# Fitting a nanobody to a Rhodococcus ASCH domain protein

The surface this nanobody covers, on an ASCH domain-containing protein from Rhodococcus, combines a β-strand with neighboring helices, mixing greasy and charged side chains. Nothing here comes from experiment: every structure and outcome is computed.

Target: MIIEVTEKIVRVRESDDLKRLHAEFSAVPPSAVAANVLVTSGLASAVEGDHILVSASALRELAGQSATTQDWSDSYQKMIDYAAGKGWYNPAADTIRVHIEVATTHHSE

Starting nanobody: QVQLVETGGGLVQAGGSLRLSCAASGSTSGIRAMGWFRQAPGKEREFVATIGGSGVTTYYADSVKGRFTISRDNGKNMVYLQMHSLKPEDTAIYYCAALVLKRGSGVALYWYWGQGTQVTVSS

Co-folded model of the target and the binder:
């Protein structure tokens, strides 16, 4: 699952791949506009250094709308449980710590 | 699709105040956030302020913090920008913007833009 963020778009791609989760920003480092687009959408509460703090409930709602498998919601919960075991899930805030990948050469042609 | 109409722009003296309004109409059910961007002559469009769908979460550019206030009418697709202590540097076209949920090859949130309203701050 990939959270793609630009100054115009927040997109969730590969919603059926629950074995990995990361964020991609279209520019290096994330601009204040891109961070604001993400936070005010309600998908994340913060952009911090090399990660974002993603709302687990907001991501479930957004990503679930493009999911194609019947067991997706259960598989999503297993991803959250895995993140909790790694210390990446904050149950008090309902947030997942999600790694940022910085794409400097990934453009559509 | 979604249509955004800005009002309240104009000419104002430095140190003065203006209130911008924006109405969203058409396909508004997917709106997740609303806000304001601006573009000064010869510059790129820049972020000013945004407000989340609940009207609680606000975010401001550093250059306008403490001078500008964004607000939203709950349950209505109206957003307001109250501007105080205006400076010549605030001279720009101000665009209302809406962040809209779209489905396609994935789920995406897109910014839609109004036509803009001119704000001119004279020294």

Numbering runs sequentially along each chain, without an antibody scheme. Every edit is to the nanobody, and each design is compared with the working design, the best so far.

## R32Y, V107I, W111F

Problem: The starting nanobody has no reliable placement, so its contacts are unknown. What follows from R32Y in CDR1, with V107I and W111F in CDR3?

Solution: The design is far more likely to bind, by the model, and becomes the working design. Y32 rests on target L62, I107 on target L62, Q65 and S66, and F111 on target K8, V37 and T40. The backbones of I107 and F111 hydrogen-bond to those of target V12 and K8, suggesting that CDR3 pairs with the strand while its hydrophobic side chains cover the helices.

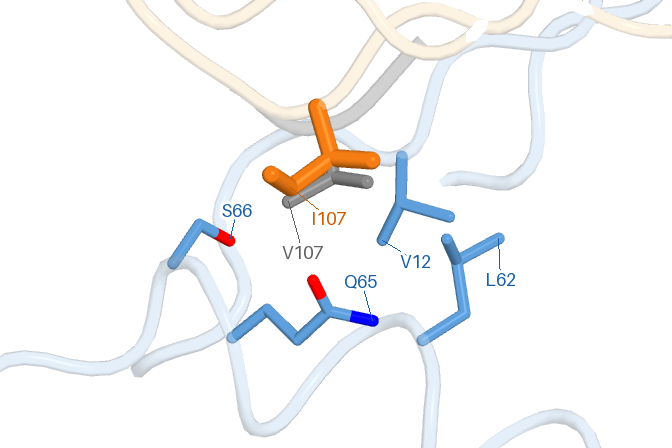
V107I beside target V12, L62, Q65 and S66, with the old side chain gray, the new orange and target residues blue. Only one of the repeated predictions is pictured each time, with dashes for its possible hydrogen bonds; the text goes by what most predictions agree on, which may be fewer bonds.

## Y32R, S54R, F111W

Problem: Y32 touches target L62, F111 meets target K8, V37 and T40, and CDR2's S54 has no steady partner. What do Y32R, S54R and F111W do?

Solution: The predicted effect is strongly negative, and no dependable placement remains. Undoing two earlier edits may remove rings that fit well.

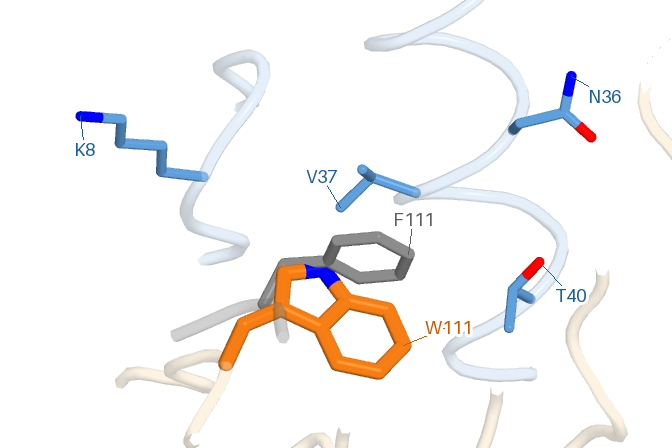
F111W beside target K8, N36, V37 and T40.

## Y32R, S105I, I107R

Problem: Y32 and I107 share target L62, while CDR3's S105 lacks a regular contact. How do Y32R, S105I and I107R fare?

Solution: They are computed to be very unfavorable, leaving the complex uncertain. Charged arginines are probably poor company for that leucine.

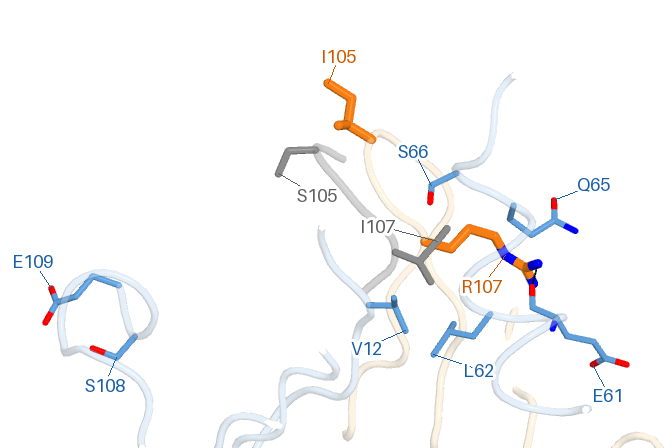
I107R and S105I with target V12, E61, L62, Q65 and S66.

## Y59S, A97H, L99T

Problem: CDR2's Y59 touches target S45. In CDR3, L99 meets target T40 and S41, and A97 has no steady partner. What about Y59S, A97H and L99T?

Solution: Binding becomes much less likely, by the model, with no settled pose. The contacts do not reveal which edit is responsible.

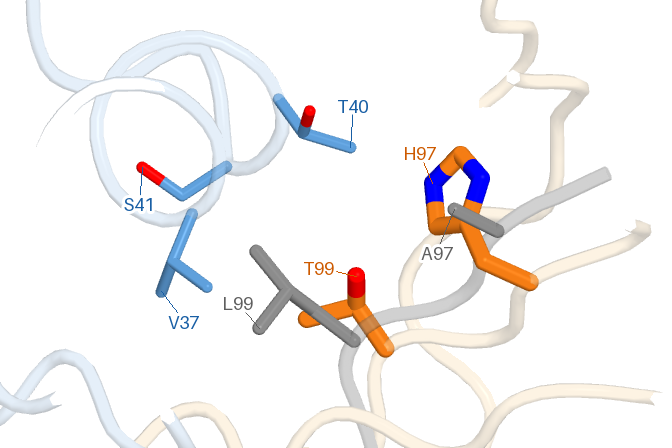
L99T and A97H near target V37, T40 and S41.

## Y32A

Problem: Y32 lies against target L62. What happens when Y32A alone trims it to a methyl group?

Solution: The predicted effect is large and negative, and the pose becomes unreliable. This isolates the tyrosine's importance: alanine presumably cannot cover the leucine as a broad ring does.

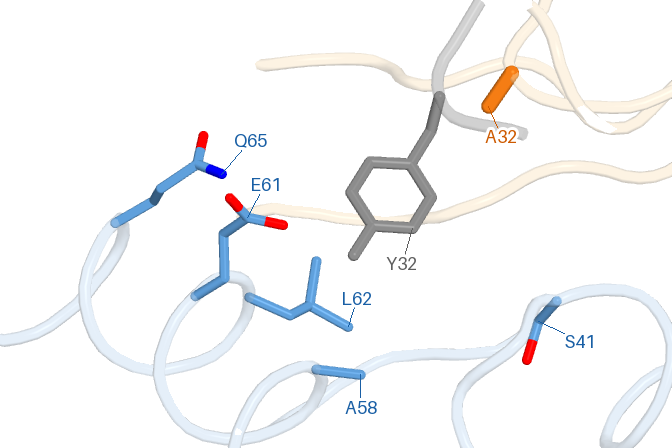
Y32A beside target S41, A58, E61, L62 and Q65.

## A33P, Y110R, F111L

Problem: CDR1's A33 grazes target T40, CDR3's Y110 touches target I9, and F111 meets target K8, V37 and T40. Do A33P, Y110R and F111L suit these places?

Solution: The set is computed to be highly unfavorable, with no trustworthy placement. Proline may distort CDR1, or arginine may be repelled by target K8 and R11.

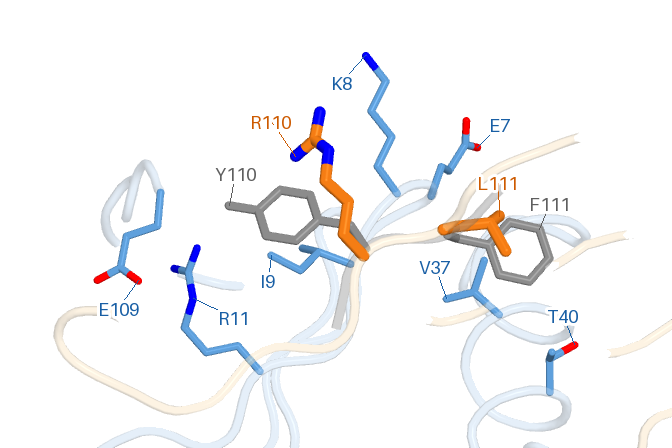
F111L and Y110R near target K8, I9, R11, V37 and T40.

## G106D, A108S, F111W

Problem: In CDR3, G106 has no steady contact, A108 touches target R11, and F111 reaches target V37 and T40. What comes of G106D, A108S and F111W?

Solution: The design is far less likely to bind, by the model, and its position is unresolved. Tryptophan at 111 again accompanies a lost pose and may be too bulky, though it is not tested alone.

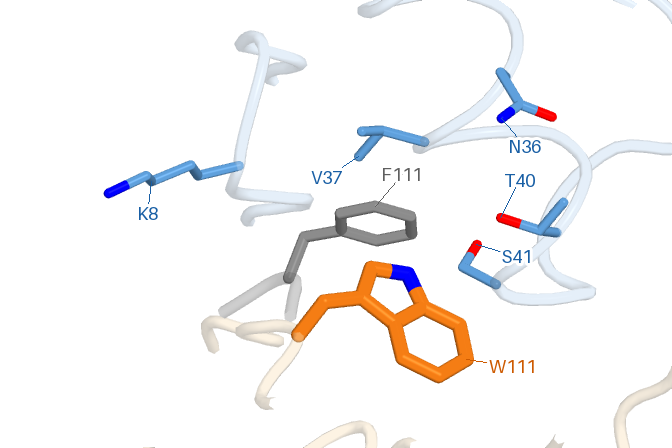
F111W near target K8, N36, V37, T40 and S41.

## T50S, L99I, I107F

Problem: CDR2's T50 hydrogen-bonds to target T40's backbone, L99 touches target T40 and S41, and I107 meets target L62, Q65 and S66. How do T50S, L99I and I107F compare?

Solution: The predicted effect is sharply negative, with no clear docking. The chemistry changes little, so shape may matter: phenylalanine could crowd the space at 107.

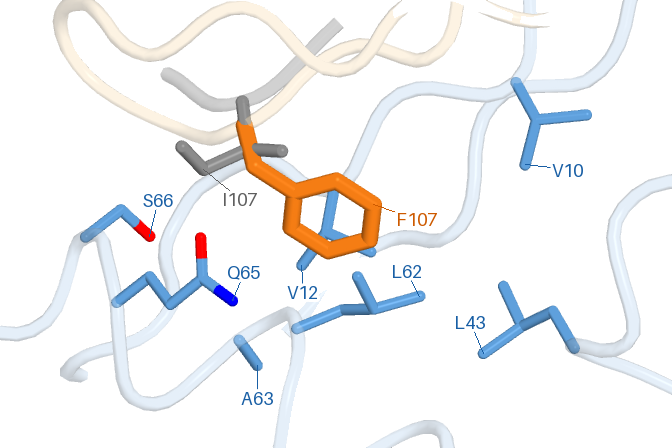
I107F among target V10, V12, L62, Q65 and S66.

## A33T, G106D

Problem: A33 only brushes target T40, and G106 has no lasting partner. What do A33T and G106D bring?

Solution: The pair is computed to be favorable and joins the working design. T33 hydrogen-bonds to target T40's backbone, and D106 lies against target R11 and R13, whose charge plausibly suits it. Either could outweigh the lost bond from binder R103 to target Q65's backbone.

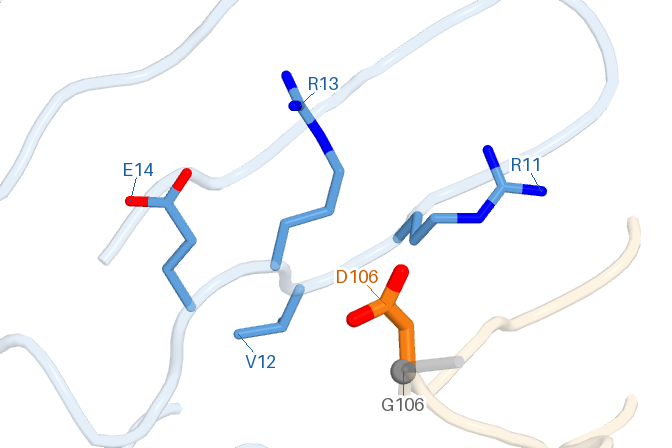
G106D beside target R11, V12, R13 and E14.

## L99G, A108S

Problem: L99 rests on target T40 and S41, and A108 on target R11. What is the effect of L99G with A108S?

Solution: By the model, binding is much less likely, and the placement turns doubtful. Losing leucine's contacts without compensation is one possible cause.

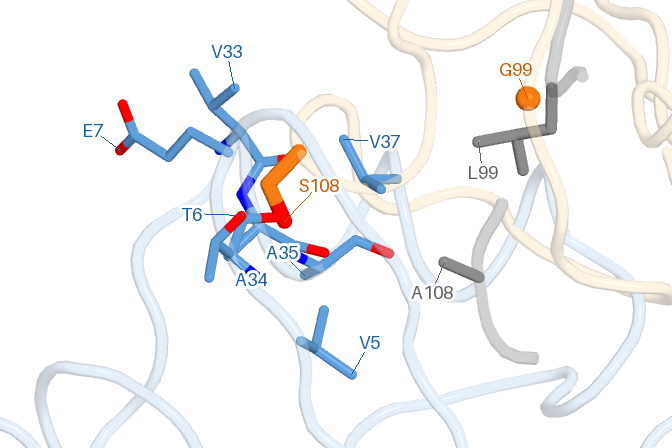
L99G and A108S laid onto the earlier design's pose, with target V5, T6, E7, V33 and V37.

## K102R, I107V, Y110E

Problem: CDR3's K102 has no steady contact, I107 meets target L62, Q65 and S66, and Y110 touches target I9. Where do K102R, I107V and Y110E lead?

Solution: The predicted effect is negative. R102 finds no partner, and E110 only grazes target K8 and I9. V107 keeps the backbone bond but trades target Q65 for V12. Binder T33 loses its hydrogen bond and L109 leaves target V10, suggesting a looser fit.

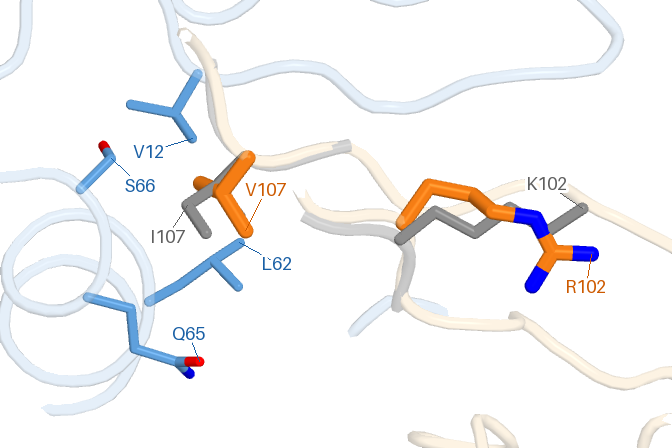
I107V and K102R with target V12, L62, Q65 and S66.

## T33S, L99A, Y110N

Problem: T33 bonds to target T40, L99 touches target T40 and S41, and Y110 covers target I9. What follows from T33S, L99A and Y110N?

Solution: These edits are computed to be unfavorable. S33 keeps the bond, but A99 loses contact and N110 scarcely reaches target K8 and I9. New framework contacts with target A32 and N36 apparently do not compensate.

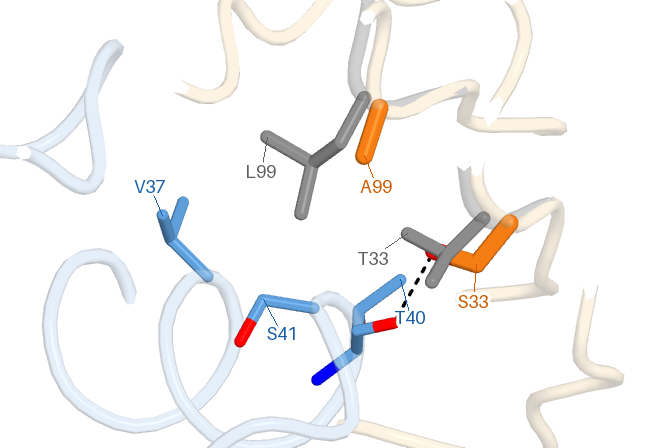
T33S and L99A near target V37, T40 and S41.

## Y32R, T50D, Y59H

Problem: Y32 touches target L62 and now hydrogen-bonds to target E61. T50 bonds to target T40, and Y59 skims target G42 and S45. How do Y32R, T50D and Y59H perform?

Solution: The design is much less likely to bind, by the model. R32 only brushes target E61 despite their opposite charges, D50 loses the bond, and H59 loses touch. Binder T33, F47 and L99 also shed contacts, suggesting that the grip around target T40 loosens.

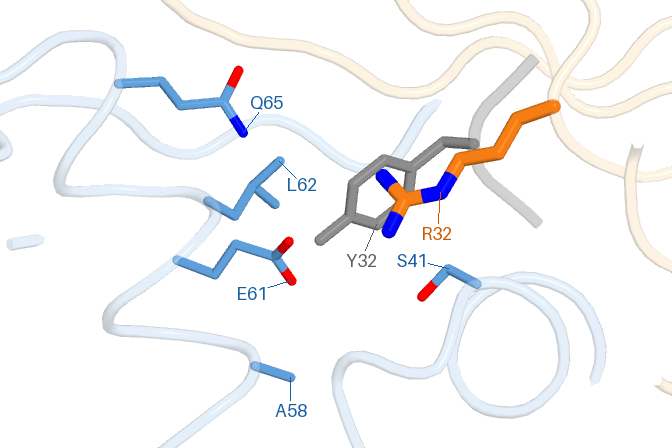
Y32R near target S41, A58, E61, L62 and Q65.

## Y59R, D106S, F111I

Problem: Y59 skims target G42 and S45, D106 meets target R11 and R13, and F111 meets target K8, V37 and T40. What changes with Y59R, D106S and F111I?

Solution: The predicted effect is about neutral, so the working design stays. R59 hydrogen-bonds to target S45's backbone and S106 to target R11. I111 keeps target K8 and V37 but misses T40, and binder T33 loses its bond. Gains and losses may cancel.

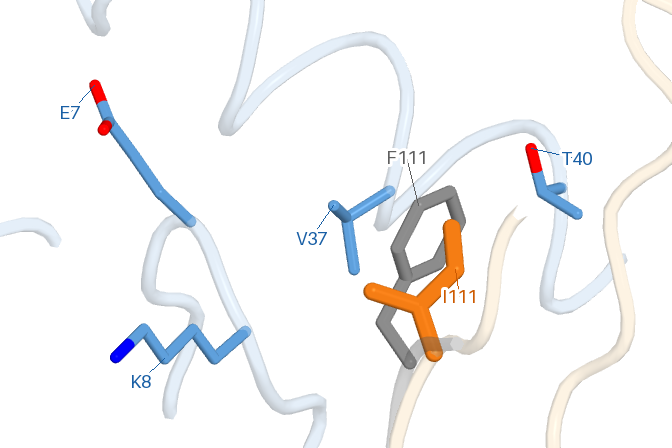
F111I beside target E7, K8, V37 and T40.

## L99G, A108S, Y110E

Problem: L99 touches target T40 and S41, A108 target R11, and Y110 target I9. What happens when L99G, A108S and Y110E come together?

Solution: The combination is computed to be favorable and is carried forward. G99 makes no steady contact, but F111 reaches target S41. S108 stays on target R11, and E110 meets target K8 and I9.

Only Y110E separates this from the unfavorable L99G and A108S pair, perhaps because glutamate suits the basic strand. Its benefit depends on context, since it also appeared in an unfavorable design.

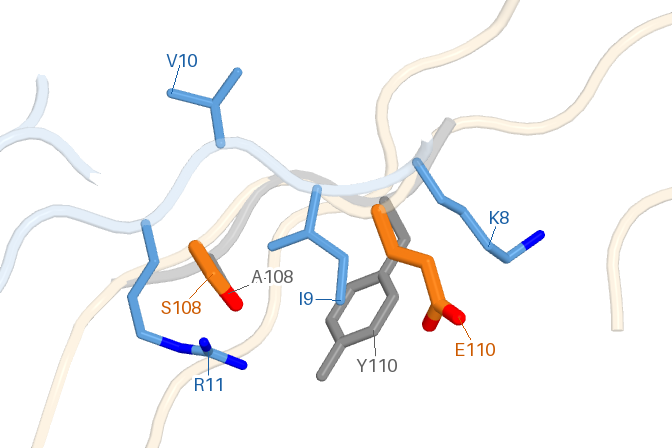
A108S and Y110E along target K8, I9, V10 and R11.

## L101Q, S108G

Problem: CDR3's L101 grazes target L62 and Q65, and S108 rests on target R11. What do L101Q and S108G do?

Solution: The predicted effect is strongly negative. Q101 hydrogen-bonds to target Q65, but binder R103 loses its bond there, and binder K102 approaches the like-charged target R11. G108 hardly meets target V10 and R11, and its flexibility may unsettle the strand pairing.

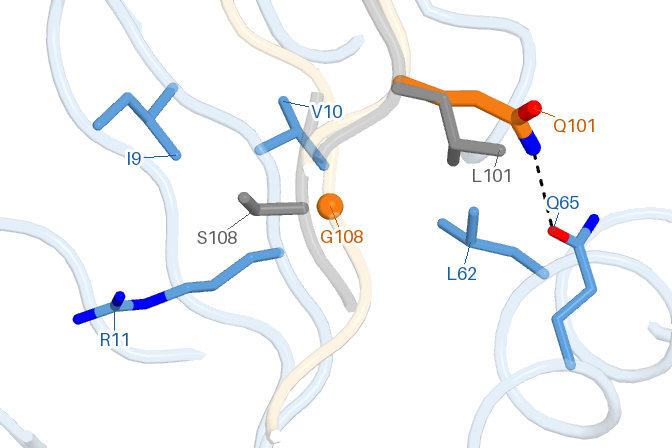
S108G and L101Q near target I9, V10, R11, L62 and Q65.

## T33R

Problem: In the working design, T33 now lies against target S41. How does the longer, charged side chain of T33R fare?

Solution: The design is more likely to bind, by the model, and the edit is kept. R33 still touches target S41. Binder R45 trades a backbone bond to target N36 for packing against V33 and N36, binder L109 regains target L62, and binder W113 leaves target V37. Arginine's own contact does not explain the gain, which may reflect a small repositioning.

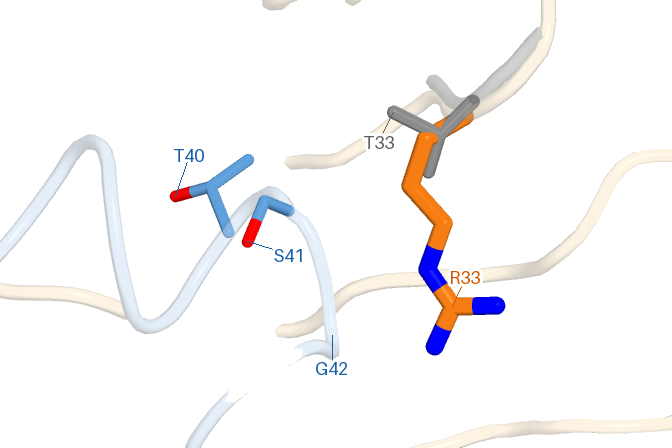
T33R beside target T40, S41 and G42.

## What this target wants

The T33R design is the best overall and is far more likely to bind than the start, by the model. It carries R32Y, A33R, L99G, G106D, V107I, A108S, Y110E and W111F.

Final nanobody: QVQLVETGGGLVQAGGSLRLSCAASGSTSGIYRMGWFRQAPGKEREFVATIGGSGVTTYYADSVKGRFTISRDNGKNMVYLQMHSLKPEDTAIYYCAAGVLKRGSDISLEFYWGQGTQVTVSS

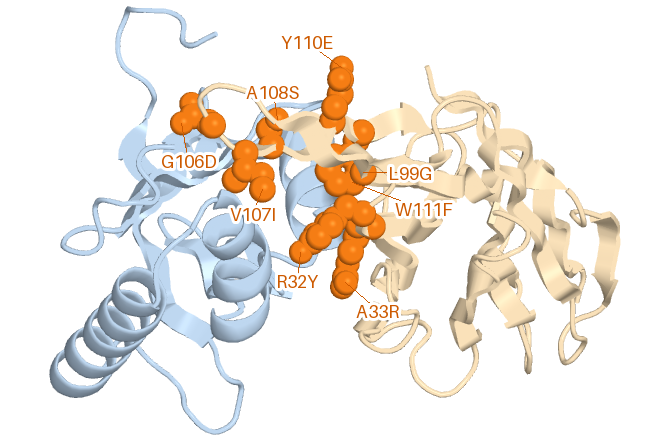
The final complex, target pale blue and nanobody pale orange, with side chains that differ from the start as orange spheres.

The predictions favor a CDR3 that pairs with the target strand, with the backbones of binder 107, 109 and 111 bonded to target V12, V10 and K8. They favor hydrophobic side chains there: I107 and L109 against target L62, and F111 over target V37 and T40. Between and beside them, the acidic or polar D106, S108 and E110 face target R13, R11 and K8.

On the helices, the best-supported need is binder Y32, which covers target L62 and bonds to E61. Binder R33 is favored beside target S41, while T50 and R103 hydrogen-bond to target T40 and Q65. Framework residues F37, E44, R45 and F47 cover the helix running from target A32 to T40.

The predictions argue against alanine at binder position 32. Less certainly, because the edits came in groups, they disfavor arginine at 32, aspartate at 50, arginine or phenylalanine at 107, glycine at 108 and tryptophan at 111.